# Reading a minibinder's interface with a MarR regulator, mutation by mutation

The target is a DNA-binding transcriptional regulator of the MarR family, from Actinoplanes. Its binding site is mostly helical, with a run of hydrophobic side chains, several basic residues and a loop tryptophan. The binder is a 73-residue miniprotein that meets it with two helices and their connecting loop.

Target sequence: MTTEQREAEEPRWLDKEETATWLAMIKMITRLPAALDADLQHNSGLSFFEYQVLAGLSMQPDRRRRMSDLAEFSACSLSRLSHTARRLESKGWLYREPDPTDGRYTLAVLTDAGWDKVVATAPGHVAGVRRLLIDALTPTQYKQLRQISERVNDAIGNEPCAGHAKPTVC

Starting binder: GEQLRQNLAYALEDYERQVEDAAGNLQLFLSSLKPGDKEAAEEAYDFFSKHFELLEKHYIERVERIIEADRNQ

Every structure and outcome here was computed, so binding is a model's prediction and not a measurement. Each design was made from the best one so far, the working design, and compared with it. Mutations are always in the binder, and target residues are identified as such.

## R17->Y

R17, on the first helix, lay against target R80, bringing two positive charges together. Tyrosine here gave a better predicted binder and was carried forward. Y17 still rested on R80, so it probably kept useful contact while removing the repulsion.

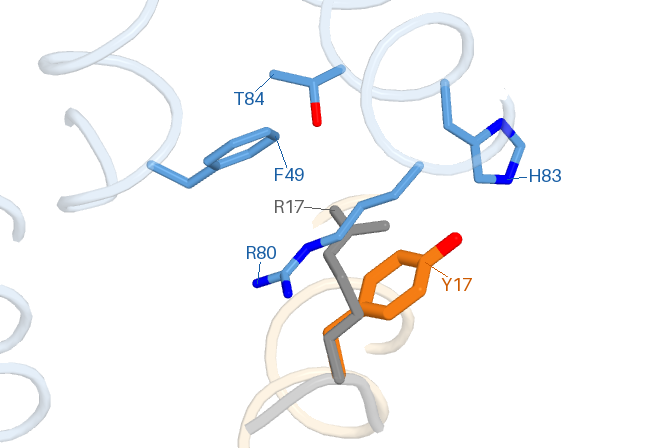
R17->Y near target R80 and H83, with the old side chain gray, the new one orange and target residues blue. In every panel, a dashed line is a polar contact in that particular model; the text counts only contacts that most of the models share.

## L33->Q and R65->I

L33, in the loop, grazed target W13 and T19, while R65, on the second helix, brushed target Q41 and H42. The pair made a poorer predicted binder. Q33 made faint contacts with target W13, L14, T19 and W22, and I65 had no stable partner. Such marginal changes explain little.

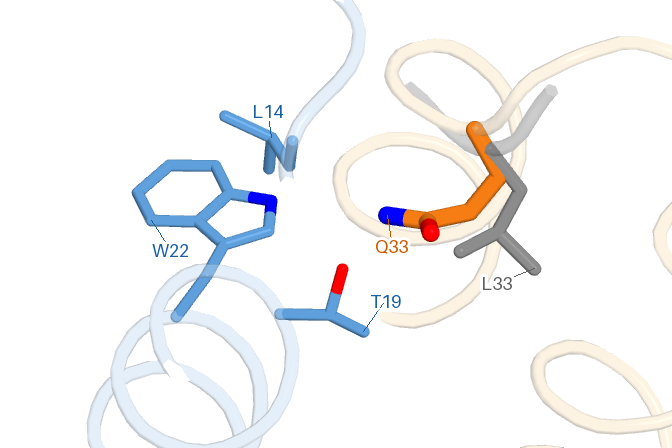
L33->Q beside target L14, T19 and W22.

## N25->L, F29->Y and F47->R

N25 hydrogen-bonded to target T30, F29 nestled among target T19, W22, L23 and I26, and F47 covered target K27, T30 and R31. Changing all three produced a far poorer predicted binder, with no reliable docked structure. A lost hydrogen bond, a hydroxyl in a hydrophobic patch and a positive charge facing basic residues are all plausible causes.

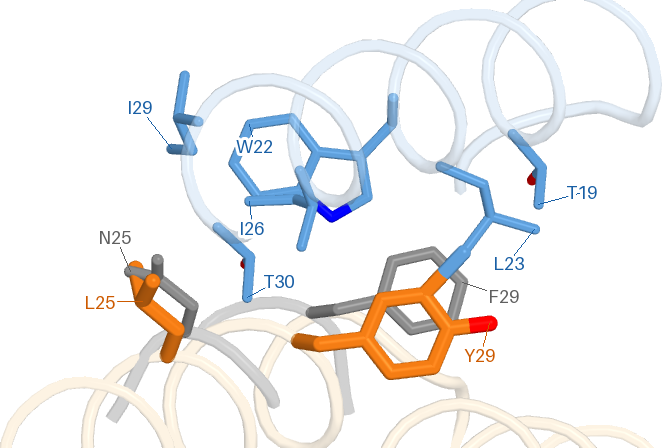
F29->Y and N25->L with target W22, L23, I26 and T30.

## D14->E and F47->Q

D14 formed a salt bridge with target R87, close to the like charge of target E50, and F47 lay across target K27, T30 and R31. This design was a poorer predicted binder.

E14 paired with target R80 instead, and binder D21 lost its own bridge to that arginine. Q47 touched only K27, adding a hydrogen bond. Binder H51 gained contact with R31, but E43 lost its bridge to K27 and F29 left target I26. The longer acid and the missing ring may both have unsettled their neighbors.

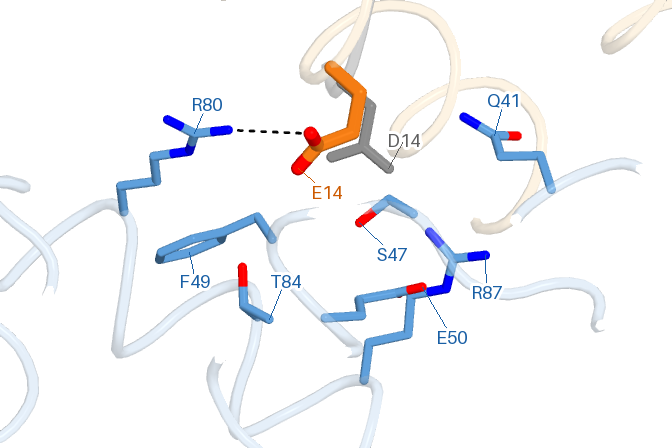
D14->E among target E50, R80 and R87.

## Q3->E, Q18->L and H58->R

Q3 had no lasting contact, Q18 hydrogen-bonded to target D37, and H58 rested on target A38. Together the mutations yielded a better predicted binder, which became the working design.

E3 stayed clear of the target, L18 leaned on D37, and R58 remained on A38. Binder D14 gained a hydrogen bond to target Q41 as R62 stopped packing there. Leucine may suit this alanine-rich stretch, though no single mutation can be credited.

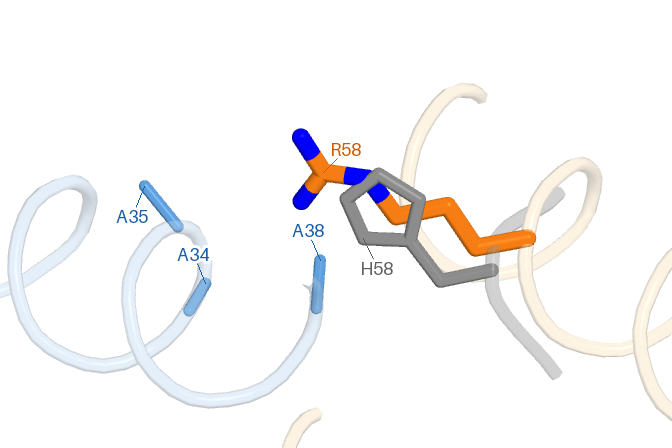
H58->R over target A34, A35 and A38.

## P35->N and Y45->M

P35, in the loop, sat against target W13, whereas Y45, on the second helix, made no consistent contact. The result was a better predicted binder, and both mutations were kept. Neither new residue held on to the target, and L18 moved off target D37, so the contacts do not account for the gain.

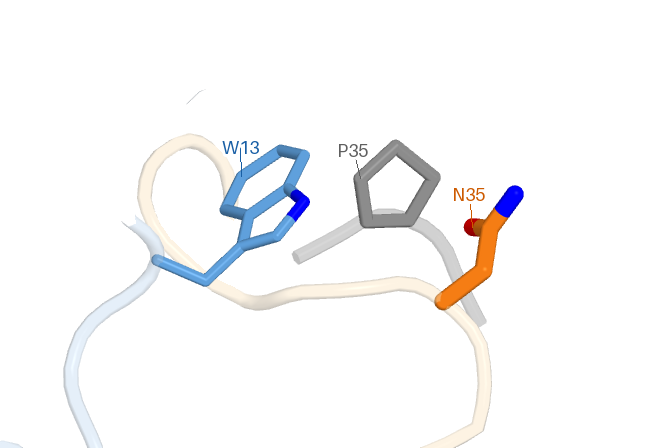
P35->N next to target W13.

## Y17->S and R58->I

Y17 lay on target R80 and R58 on target A38. Replacing them gave a poorer predicted binder. I58 preserved the A38 contact, but S17 hardly reached R80. Serine may be too small to cover the arginine, although losing R58 could also have mattered.

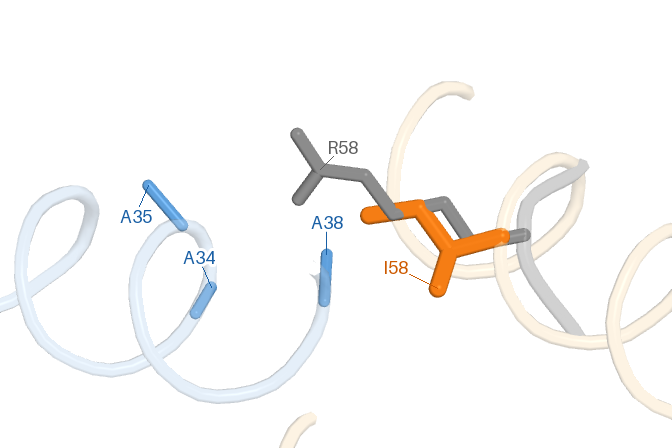
R58->I with target A34, A35 and A38.

## L18->Q and K34->P

L18 now rested on target A34, and the loop's K34 lay along target W13. A poorer predicted binder emerged from this pair.

Q18 recovered its original hydrogen bond to target D37, P34 still met W13, and R58 gained a hydrogen bond to the backbone of A34, while H51 lost target R31. The extra hydrogen bonds were not enough, perhaps because nonpolar contact was lost at 18 or proline constrained the loop.

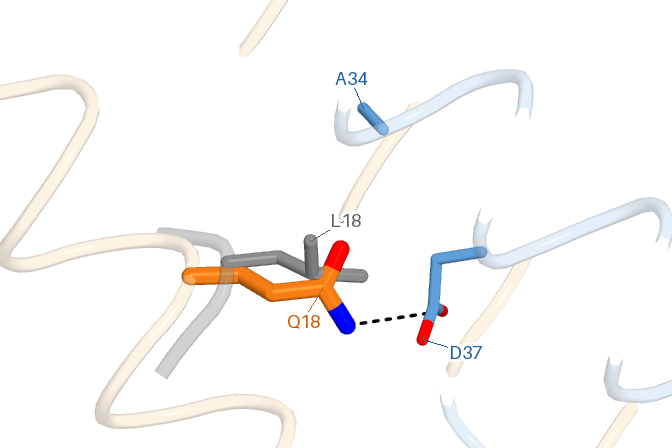
L18->Q near target A34 and D37.

## F29->W

F29 occupied the patch formed by target T19, W22, L23 and I26. With tryptophan, the design became a far poorer predicted binder. W29 retained only L23, and L18's renewed contact with target D37 did not compensate. The larger ring probably could not settle where phenylalanine had fitted.

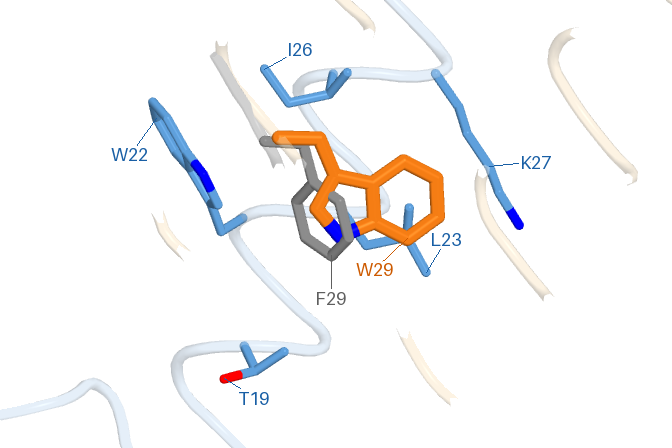
F29->W at target T19, W22, L23 and I26.

## N25->I

N25 touched target I29 and hydrogen-bonded to target T30. Isoleucine made for a poorer predicted binder. I25 met target I26 and I29 but could not form the hydrogen bond, and binder L28 lost contact with I26. Even among hydrophobic neighbors, a well-placed amide seems to be worth more than another nonpolar group.

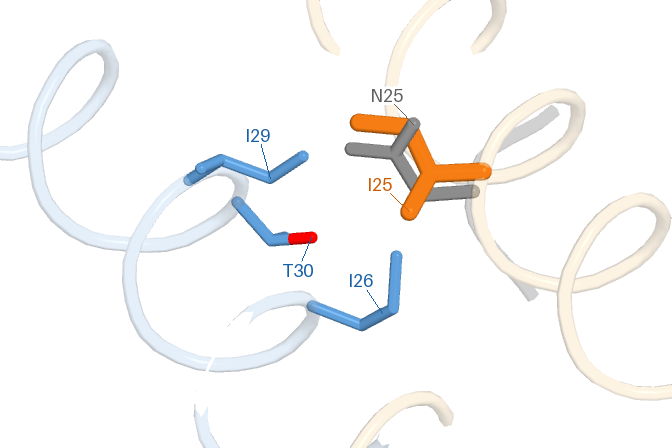
N25->I beside target I26, I29 and T30.

## E43->Y

E43, on the second helix, rested on target L23 and formed a salt bridge with target K27. The tyrosine variant was a poorer predicted binder. Y43 kept the L23 contact and hydrogen-bonded to K27, which suggests that the negative charge was what counted.

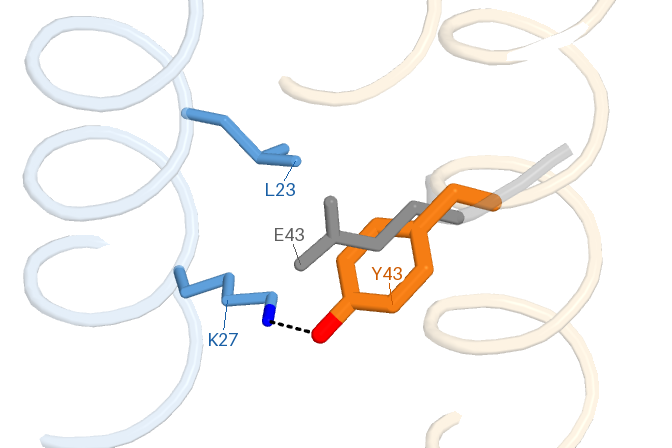
E43->Y with target L23 and K27.

## A22->G, F47->A and R62->K

A22 skimmed target T30, F47 lay on target K27 and R31, and R62 sat near the like charge of target R87. This combination was a far poorer predicted binder, and no dependable binding arrangement emerged. Alanine removes the ring at 47 and glycine tends to destabilize helices, so either could have contributed. Lysine left the charge at 62 unchanged.

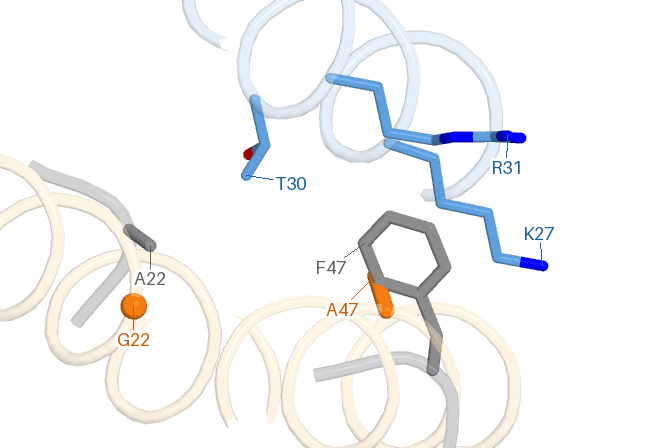
F47->A and A22->G laid onto the working design's pose, near target K27, T30 and R31.

## A22->K and K34->G

A22 only just reached target T30, while K34 lay along target W13. These mutations led to a far poorer predicted binder.

K22 pressed on T30, and G34 scarcely met W13. Along the first helix, D14, L18 and D21 lost their contacts with target Q41, A34 and R80, respectively. The bulky lysine may have displaced the helix while glycine loosened the loop.

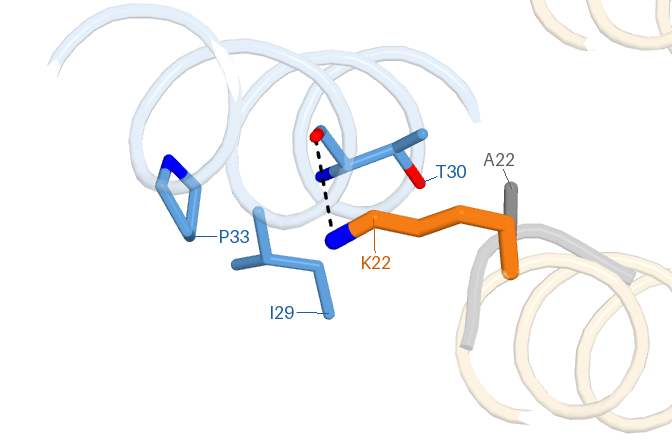
A22->K near target I29, T30 and P33.

## Y17->L and E39->R

Y17 rested on target R80, and E39, on the second helix, grazed target K16. The new design was about as good a predicted binder, and the working design stayed in place. L17 touched R80 only lightly, and R39 had no stable contact. Unless the two effects canceled, position 17 does not seem to need a ring, and shedding the original charge may have mattered more.

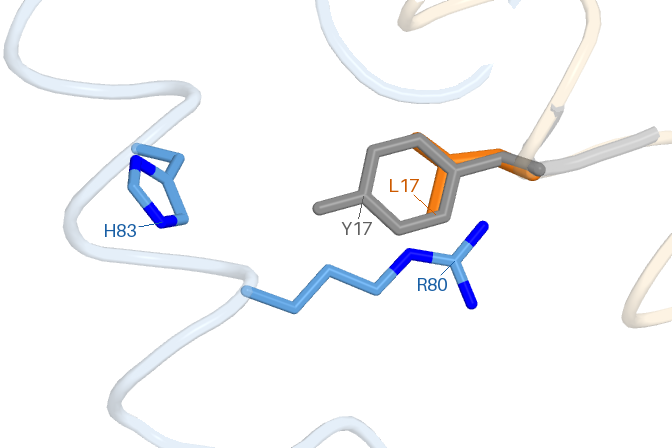
Y17->L beside target R80 and H83.

## L55->F

L55, on the second helix, made slight contact with target A34. Phenylalanine left the design a poorer predicted binder, even though F55 sat more fully against A34. The contacts offer no clear reason, though the ring may have crowded the space between the helices.

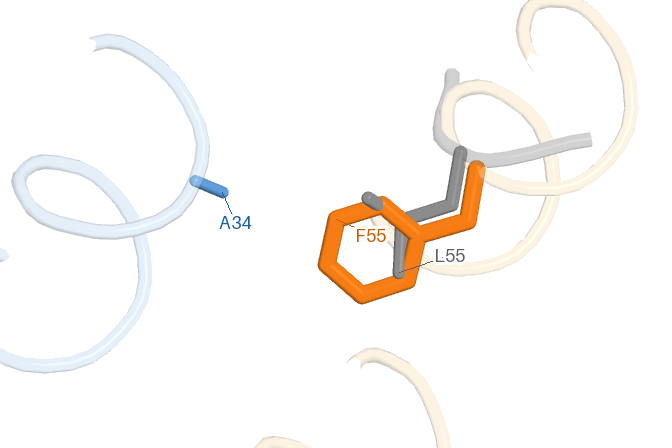
L55->F facing target A34.

## F29->L and K34->R

F29 contacted target T19, W22, L23 and I26, and K34 met target W13. The two swaps produced a poorer predicted binder.

R34 stayed on W13, but L29 reached only L23 and I26. Binder N25 also lost target I29, and H51 lost target R31. Leucine probably underfilled the patch, although the arginine may share responsibility.

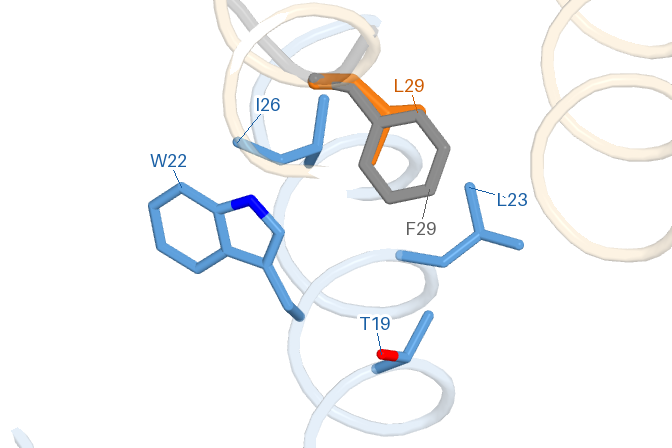
F29->L among target T19, W22, L23 and I26.

## E13->N, L28->W and R62->N

E13 formed a salt bridge with target R87, L28 lay on target W22 and I26, and R62 sat close to R87. The outcome was a far poorer predicted binder that could not be placed on the target with confidence. Removing the repulsion at 62 may have been outweighed by the lost acid or by tryptophan's bulk.

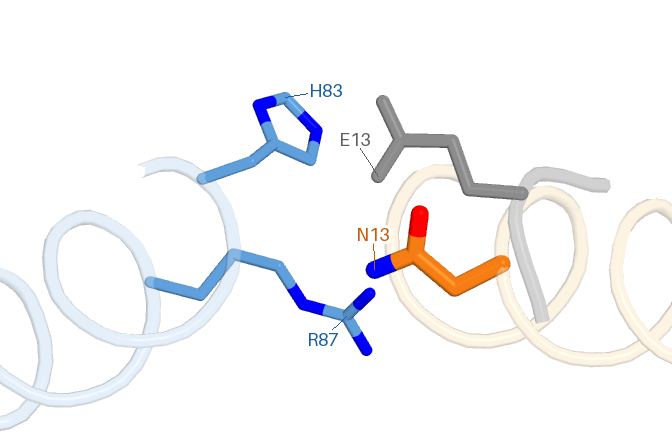
E13->N laid onto the working design's pose, near target H83 and R87.

## What this target wants

The best design carried Q3->E, R17->Y, Q18->L, P35->N, Y45->M and H58->R. It was a far better predicted binder than the start, with a confidently modelled interface.

Final binder: GEELRQNLAYALEDYEYLVEDAAGNLQLFLSSLKNGDKEAAEEAMDFFSKHFELLEKRYIERVERIIEADRNQ

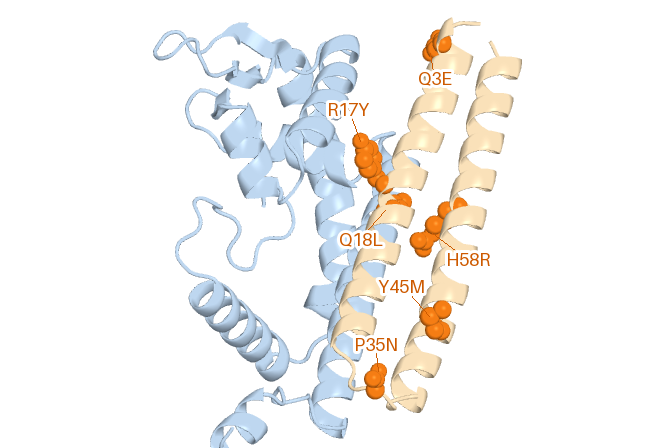
The final complex, with the target pale blue, the binder pale orange and side chains that differ from the start as orange spheres.

The predictions favor a closely fitted hydrophobic center. Binder F29 suits target T19, W22, L23 and I26, supported by L28 and F48. F47 covers target K27 and R31, and every design replacing it fared worse, though always alongside other mutations.

Around that center, the predictions favor specific polar partners: an amide at binder 25 for target T30 and an acid at 43 for target K27. Binder E13 and D14 pair with target R87, and D21 with R80, while position 17 appears to prefer a sizable uncharged side chain. With less certainty, since they were only changed in combination, A22, L18 and a long side chain at 34 against target W13 look worth keeping.

The predictions argue against a positive charge facing target R80, extra bulk at binder 29 or 55, and giving up the hydrogen bond at 25 or the salt bridge at 43 for a larger nonpolar surface.